Three Helices Against a CYTH Domain: A Seminar in Candidates

The target was a CYTH domain-containing protein from an unclassified Elusimicrobiota bacterium, and its sequence was: MNNFISNDVSLDVLDTESVLEVTSKNVLGFKKRFKFFNAHFEYKNFLGRKRKVYYSLIEKIYYDKNKIKIKLYGKMFAITLCGVENSGENYEKLKKLTGF
The binder was a three-helix miniprotein of 93 residues, and it started as: GVKKIKKQINKIKKKIKKAVKKYKKAKKGGKKGKKLAKKISEKISIYLRQIAILLKLLEKAAKKLSKKARKDIKMIVIMLKNLIKRIKKLLKQ

Modelled complex:
């Protein structure tokens, strides 16, 4: 039974489906899919292993030379999404989703 | 782990506190202040969603801990749930 009259804040929030998916394509044509959820994003690294990055770990998100760049705290280099279709539009959607 | 999730929660909590301070200041302004306050309130709502998800992860991770450690985590969850409630009330004014 849903008890939305509770005296405490409900934690009934879902983060099981992606809200935005972006495909990056490097200069060699290899594609990498980024799935953005309400609190984190996921991608596969070069070893094919799934990685989760929570938005709280993001220092900044910026747009440079048609590339979407995600800089994490404590990392020297930003995660760079190259060759994204409608990259400017997807950048704005990403900022709105993450609050950056 | 629990320590990592707590660090993530603290980073979002800092963003929320900073944004609420700016919201209260902007809300007292005139027409331009109200417009800015609305934009800030939208960001606060995004952060509240993010911290609520992290709290759920914290609760899930804490189930694997000892009774003593779970008690400490329960207190943190209660404090943050109360913070979320107060902020939601503030945004409705």
């Amino acid at each position: 039974m849903n008890n939305f009259i509770s005296n405490d804040v409900s934690l009934d929030v879902l983060d099981t489906e992606s809200v935005l998916e972006v495909t990056s394509k490097n200069v060699l044509g290899f594609k990498k899919r980024f799935k953005f959820f309400n609190a984190h994003f996921e991608y596969k690294n070069f070893l094919g292993r799934k990685r989760k990055v929570y938005y709280s770990l993001i220092e900044k998100i910026y747009y440079d030379k048609n590339k979407i760049k995600i800089k994490l705290y404590g990392k020297m280099f930003a995660i760079t999404l190259c060759g994204v279709e409608n990259s400017g539009e997807n950048y704005e959607k990403l900022k709105k989703l993450t609050g950056f | 782990g629990v320590k990592k999730i707590k660090k993530q929660i603290n980073k979002i909590k800092k963003k929320i506190k900073k944004a609420v301070k700016k919201y209260k200041k902007a809300k007292k302004g005139g027409k331009k202040g109200k417009k800015l306050a609305k934009k800030i309130s939208e960001k606060i709502s995004i952060y509240l969603r993010q911290i609520a998800i992290l709290l759920k992860l914290l609760e899930k991770a804490a189930k694997k801990l000892s009774k003593k450690a779970r008690k400490d985590i329960k207190m943190i969850v209660i404090m943050l749930k109360n913070l979320i409630k107060r902020i939601k009330k503030l945004l409705k004014q």

CYTH domains are best known from enzymes that handle triphosphate-bearing molecules. The starting binder laid its first two helices against the target. Helix 1 met Tyr54, Ser56, Leu57 and Tyr73, and helix 2 ran past Val13, Asp15, Asn38, Ala39, Tyr54, Tyr55, Thr98 and Gly99. The site was therefore mixed: aromatic rings and greasy side chains, with polar groups and exposed backbone between them. Every structure and every outcome here was computed, not measured, so experiments might tell a different story. Each candidate was compared with the best design up to that point, which I will call the baseline.

1. The first candidate carried threonine in place of Ile12, methionine in place of Leu57 and valine in place of Lys81. It seemed, by prediction, that this triple variant would bind the target much less strongly than the baseline. In the baseline, Ile12 on helix 1 rested against the target's Ser56, Leu57 on helix 2 lay against Tyr54, and Lys81 on helix 3 had no steady contact. The model found no reliable pose for the candidate, so there were no new contacts to read. Threonine is more polar than isoleucine, which may have hurt, but three mutations came together and the blame cannot be divided. The baseline stood.

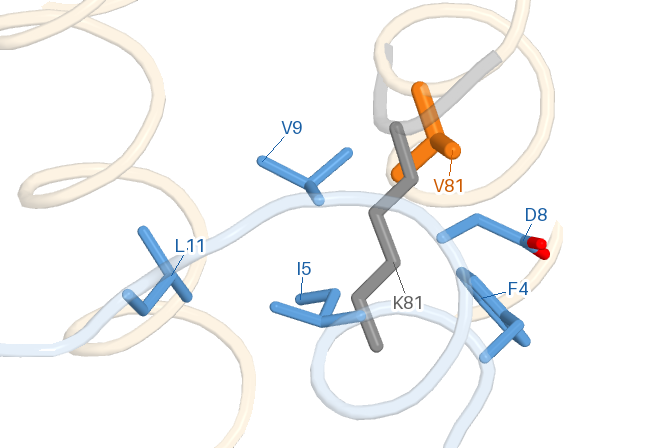
Valine in place of Lys81, with the old side chain gray, the new one orange, and the target's Phe4, Ile5, Asp8, Val9 and Leu11 in blue. These views use one predicted model apiece and draw its polar contacts as dashes; the text counts only contacts that most of the models share.

2. Next came a single mutation on helix 2, isoleucine in place of Lys60. Should the binder carry it, its affinity for the target was predicted to fall. Neither the lysine nor the isoleucine held a steady contact with the target, yet the binder's pose shifted. The mutation traded a charged side chain for a greasy one, and that may have disturbed the binder indirectly, but the contacts do not say how. The baseline was kept.

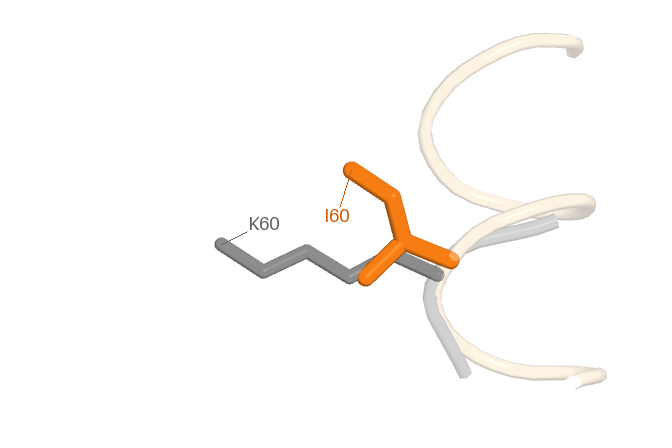
Isoleucine in place of Lys60, with no target residue close enough to be drawn.

3. The third candidate put aspartate in place of Lys4, near the start of helix 1. Set against the baseline, it was predicted to match it. This was a full reversal of charge, but neither side chain had a steady contact with the target. With no partner nearby, the change of sign probably had little to act on. The mutation was not carried forward.

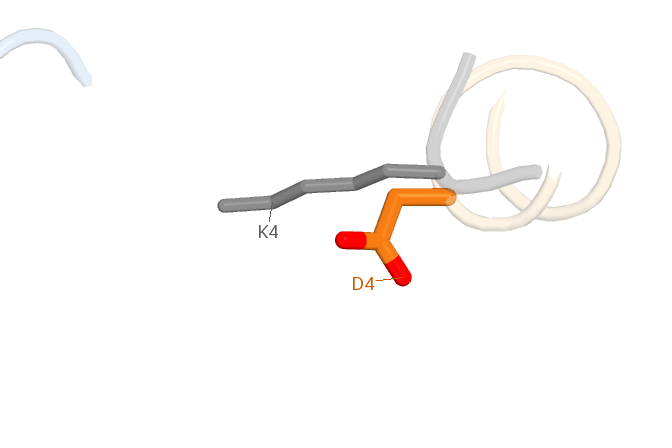
Aspartate in place of Lys4, with no target residue close enough to be drawn.

4. The fourth candidate placed alanine in place of Gln8 on helix 1. Once this mutation was adopted, the binder was predicted to hold the target much more tightly. Gln8 had lain against the target's Tyr54, Ser56 and Leu57 and hydrogen-bonded to Ser56. Ala8 still touched Tyr54 and Leu57, and its own backbone now hydrogen-bonded to Ser56. Nearby, the binder's Lys4 and Lys7 gained contact with Leu57, and Ile5 gained contact with Tyr54. The likely reason is size: a small side chain may have let its neighbors on helix 1 reach the target. Ala8 entered the baseline.

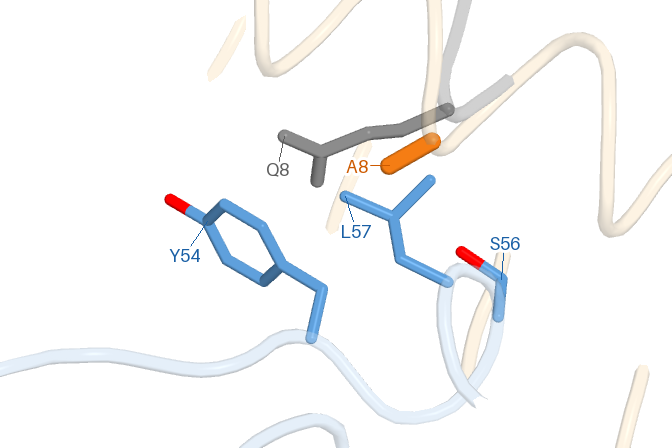
Alanine in place of Gln8, with the target's Tyr54, Ser56 and Leu57.

5. This candidate carried methionine in place of Lys15, tyrosine in place of Glu59 and leucine in place of Lys74. It seemed from the prediction that the variant would bind much less strongly than the baseline. Lys15 on helix 1 had only grazed the target's Tyr55, Ser56, Ile58 and Phe100. Glu59 on helix 2 had grazed Leu11, and Lys74 on helix 3 had touched nothing steadily. The model gave no trustworthy pose for the variant. All three mutations removed a charge, which may have mattered, though no single one can be singled out. The baseline did not change.

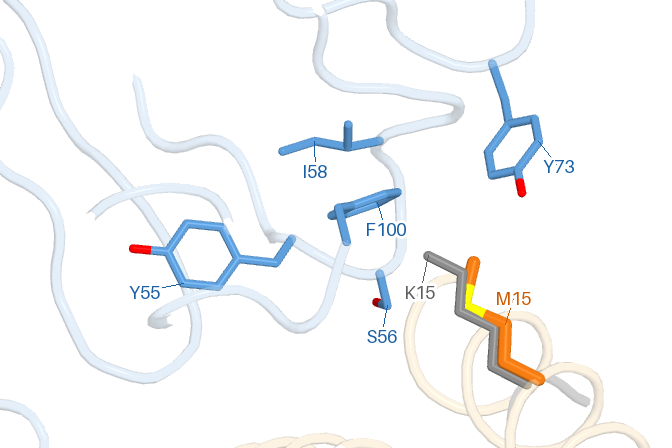
Methionine in place of Lys15, laid onto the earlier design's pose, with the target's Tyr55, Ser56, Ile58, Tyr73 and Phe100.

6. Three mutations on helix 2 followed: phenylalanine in place of Lys43, alanine in place of Arg49 and arginine in place of Lys56. Should the binder carry all three, its predicted affinity for the target would fall sharply. Lys43 had brushed Gly99 and Phe100, Arg49 had rested on Asn38, and Lys56 had rested on Leu11. No dependable pose emerged for the candidate. Alanine is far shorter than arginine, so the contact with Asn38 was probably lost, but the trial does not show how much that counted. The baseline stayed in place.

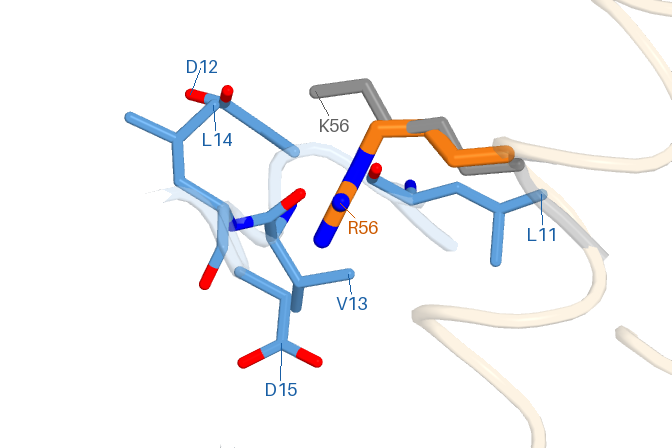
Arginine in place of Lys56, laid onto the earlier design's pose, with the target's Leu11, Asp12, Val13, Leu14 and Asp15.

7. The seventh candidate returned to two of those positions, with histidine in place of Arg49 and phenylalanine in place of Lys56, and added tyrosine in place of Lys74. Measured against the baseline, the set was predicted to underperform it by a wide margin. Arg49 had its contact with the target's Asn38 and Lys56 its contact with Leu11, while Lys74 on helix 3 had none. Again the model could not place the variant with any confidence. Long, positively charged side chains were replaced by rings, a plausible cost beside a loop that holds Asp12 and Asp15. The mutations were dropped.

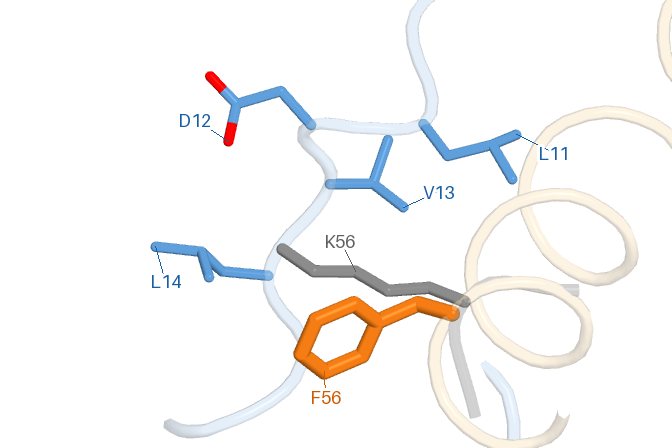
Phenylalanine in place of Lys56, laid onto the earlier design's pose, with the target's Leu11, Asp12, Val13 and Leu14.

8. Here lysine went in place of Ala52 and glutamate in place of Leu57, both on helix 2. Once the pair was adopted, the binder was predicted to grip the target more tightly. Ala52 had only grazed the target's Leu11, whereas the new lysine lay against Leu11 and Val13. Leu57 had sat on Tyr54. Glu57 kept that contact, added a hydrogen bond to Tyr54, and formed a salt bridge with the target's own Lys52, which happens to share a number with the binder's new lysine. The binder's Lys56 also gained contact with Val13. Opposite charges meeting at Glu57 offer a reasonable explanation, though the two mutations were never separated. Both joined the baseline.

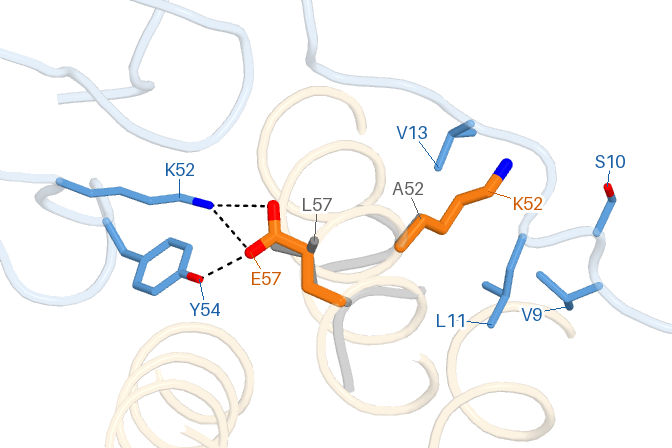
Lysine in place of Ala52 and glutamate in place of Leu57, with the target's Val9, Ser10, Leu11, Val13, Lys52 and Tyr54.

9. The ninth candidate had tryptophan in place of Ile5 on helix 1. It seemed that this variant would bind much less strongly than the baseline, according to the prediction. Tryptophan still lay against the target's Tyr54, as isoleucine had, and the binder's Lys15 even gained hydrogen bonds to the backbone of Tyr55 and Ile58. But Ala8 lost Tyr54, Lys11 lost Ser56, and the binder's Lys52 lost Leu11. The bulk of tryptophan probably pushed those neighbors out of place. Ile5 was retained.

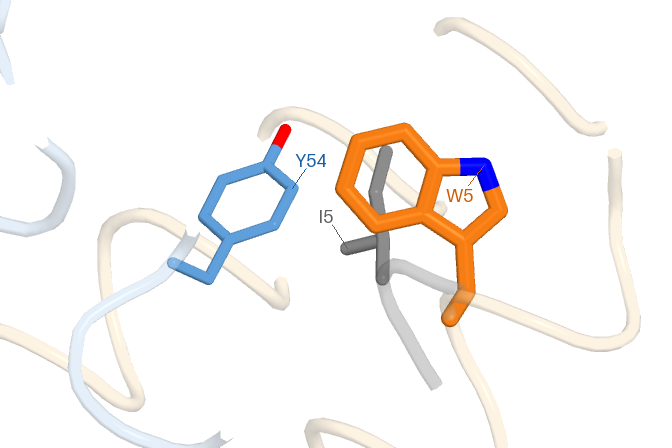
Tryptophan in place of Ile5, with the target's Tyr54.

10. Methionine in place of Lys4 came next, together with tryptophan in place of Leu55 on helix 2. Should the binder carry both, its affinity was predicted to fall. Met4 kept the lysine's contact with the target's Leu57 and added Tyr54. Leu55, however, had rested on Leu11, and tryptophan held nothing steadily. The binder's Lys56 lost its hydrogen bond to the backbone of Val13, and Lys81 on helix 3 lost Val9 and Leu11. The larger ring may have fitted poorly at position 55, but the pair was tested only together. The baseline remained.

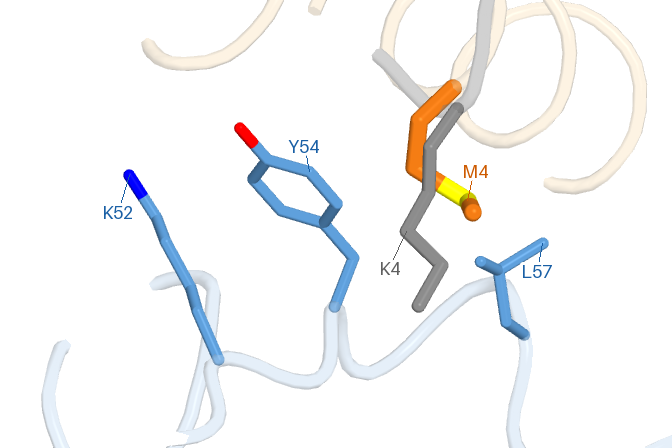
Methionine in place of Lys4, with the target's Lys52, Tyr54 and Leu57.

11. This candidate combined aspartate in place of Ala8 with asparagine in place of the binder's Lys52. Compared with the baseline, it was predicted to fall far short. Ala8 had touched the target's Tyr54 and Leu57 while its backbone bonded to Ser56, and Lys52 had covered Leu11 and Val13. The model offered no pose worth trusting. Aspartate would have brought a charge to a spot where a small, nonpolar side chain had met a ring and a leucine, a likely penalty, though asparagine may have shared in it. Neither mutation was kept.

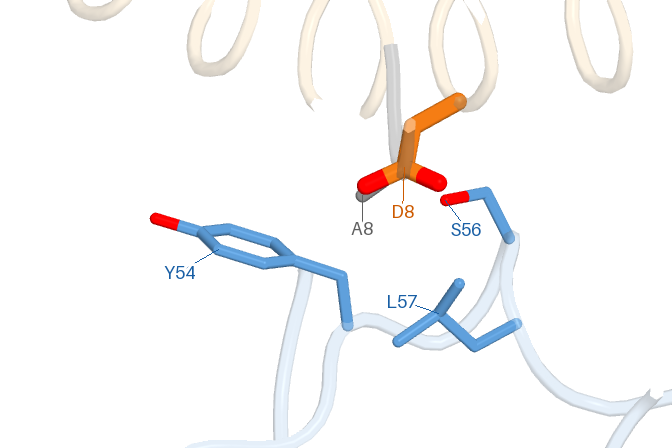
Aspartate in place of Ala8, with the target's Tyr54, Ser56 and Leu57.

12. Three mutations arrived together: methionine in place of Lys11, arginine in place of Lys15 and methionine in place of Leu54. Once they were adopted, the binder was expected to hold the target more tightly. Met11 kept the target's Ser56 and Tyr73 and added Leu57. Lys15 had only grazed its surroundings, whereas Arg15 hydrogen-bonded to the backbone of Tyr55 and Ile58 and lay on Ser56 and Phe100. Met54, on helix 2, stayed on Tyr54. There were small losses too, as Glu57 came near the like-charged Asp15. Arginine's several polar groups suit exposed backbone, which may explain part of the gain, but the three were not tested apart. All three entered the baseline.

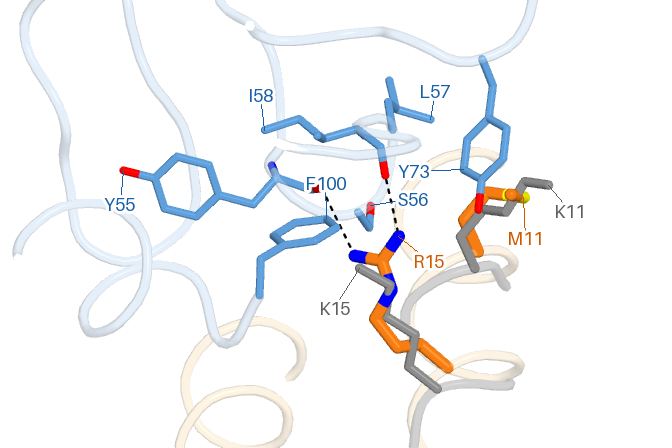
Arginine in place of Lys15 and methionine in place of Lys11, with the target's Tyr55, Ser56, Leu57, Ile58, Tyr73 and Phe100.

13. The thirteenth candidate carried tryptophan in place of Tyr47 on helix 2. It seemed, in the model, that it would bind much less strongly than the baseline. At the position itself little changed, since both side chains lay on the target's Gly99 and hydrogen-bonded to its backbone. The binder as a whole shifted, though. Ile5 and Ala8 lost Tyr54, and Ala8 lost its backbone bond to Ser56. Tryptophan's extra size may have forced the move, although its local contacts do not show it. Tyr47 stayed.

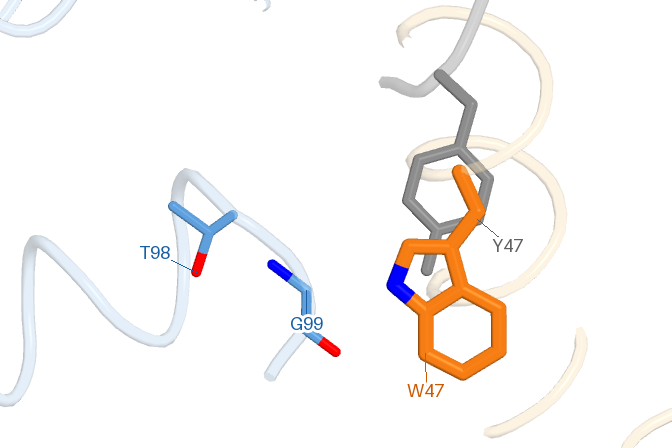
Tryptophan in place of Tyr47, with the target's Thr98 and Gly99.

14. Serine in place of Ile78, on helix 3, was the next mutation. Should the binder carry it, its affinity for the target was predicted to hold about steady. Ile78 had only skimmed the target's Asn7, and serine made no steady contact at all. A greasy side chain gave way to a small polar one, but there was probably too little contact there for the change to matter. The baseline kept its isoleucine.

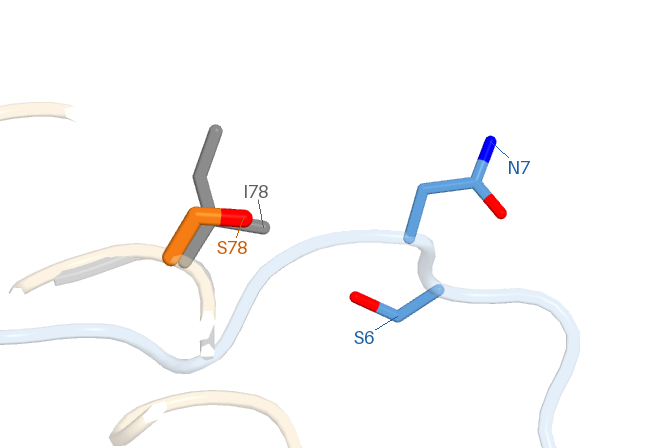
Serine in place of Ile78, with the target's Ser6 and Asn7.

15. Tryptophan in place of Tyr47 returned, now with glutamine in place of Glu59 and arginine in place of Lys85. Ranked against the baseline, this set was predicted to trail it badly. Trp47 again kept its contacts with the target's Gly99, and again the pose shifted, with Ile5 and Ala8 losing Tyr54. On helix 3, Lys85 had formed a salt bridge with the target's Asp8, and Arg85 did not, despite having the same charge. That loss may have added to the cost, but the trial cannot separate it from the tryptophan. None of the three was adopted.

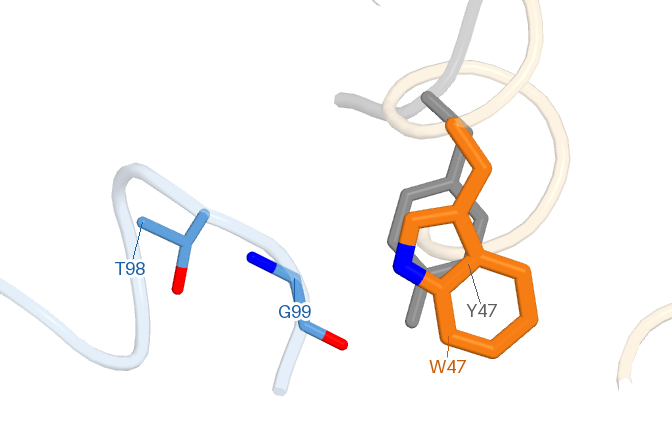
Tryptophan in place of Tyr47, alongside the other two mutations, with the target's Thr98 and Gly99.

16. The same tryptophan in place of Tyr47 and arginine in place of Lys85 were then joined by leucine in place of Ile12. With this set in place, the binder was predicted to hold the target about as before. Leu12 stayed on the target's Ser56, as one greasy side chain replaced another. Trp47 still lay on Gly99 but now bonded to the backbone of Thr98. Arg85 only grazed Val9, and Arg49 lost Asn38. So Trp47 was tolerated in this company, and the contacts do not explain why. The baseline was left alone.

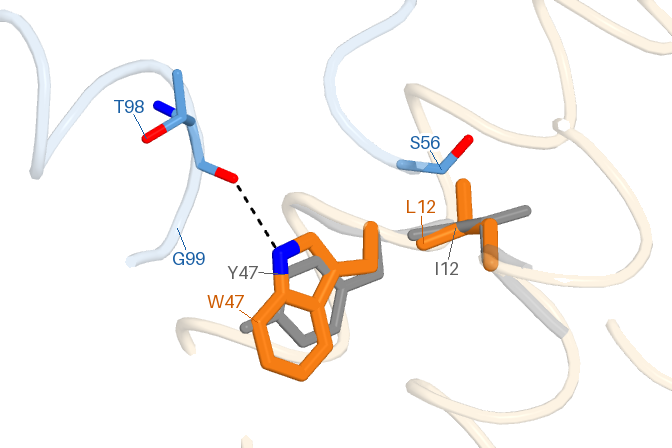
Tryptophan in place of Tyr47 and leucine in place of Ile12, with the target's Ser56, Thr98 and Gly99.

17. The seventeenth candidate had valine in place of Ile5 and threonine in place of Tyr47. It seemed that this variant would bind the target much less strongly than the baseline, again as a prediction. Valine lost the target's Tyr54, and threonine lost Gly99 along with the hydrogen bond to its backbone. The pose shifted, and Ala8 and Met11 gave up contacts on helix 1. Both new side chains are smaller than the old, so they may simply have reached too little, though the two effects cannot be told apart. The baseline held.

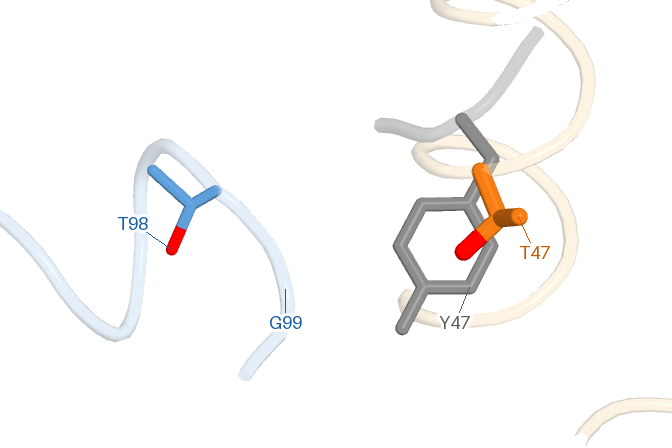
Threonine in place of Tyr47, with the target's Thr98 and Gly99.

The best design overall was therefore the one reached with the twelfth candidate. It carried Ala8, Met11, Arg15, Lys52, Met54 and Glu57, and was predicted to bind much more strongly than the starting design. Its sequence was: GVKKIKKAINMIKKRIKKAVKKYKKAKKGGKKGKKLAKKISEKISIYLRQIKIMLKELEKAAKKLSKKARKDIKMIVIMLKNLIKRIKKLLKQ

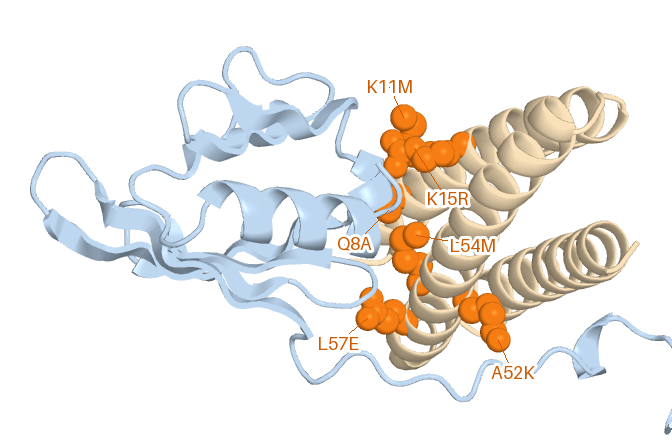
The whole final complex, with the target pale blue, the binder pale orange, and the side chains that differ from the start as orange spheres.

What, then, did this target want from a binder? On helix 1, the predictions favored a small, nonpolar residue at position 8, facing Tyr54 and Leu57. Alanine earned that on its own, while aspartate failed in a pair. Position 5 favored isoleucine: tryptophan alone was costly, and valine did poorly alongside a second mutation. Position 12 appeared to want a greasy side chain facing Ser56. Met11 and Arg15 looked well suited to the Ser56 to Ile58 stretch, but their gain was shared with Met54.

On helix 2, Tyr47 was the safest choice against Gly99. Tryptophan there was costly alone and tolerated only in the set with Leu12. Lys52 and Glu57 gave a favorable pair, one covering Leu11 and Val13, the other meeting Tyr54 and the target's Lys52. Leu55, Arg49 and Lys56 were best left alone, although every change to them was tested in company. Lys60 deserved keeping even without a contact of its own.

Helix 3 was less decisive. Serine at position 78 cost little, and the salt bridge from Lys85 to Asp8 could be lost without a clear penalty in one set. Above all, the predictions advised against bulk or charge where helix 1 sits close to Tyr54, and against judging a mutation only by the contacts it makes itself.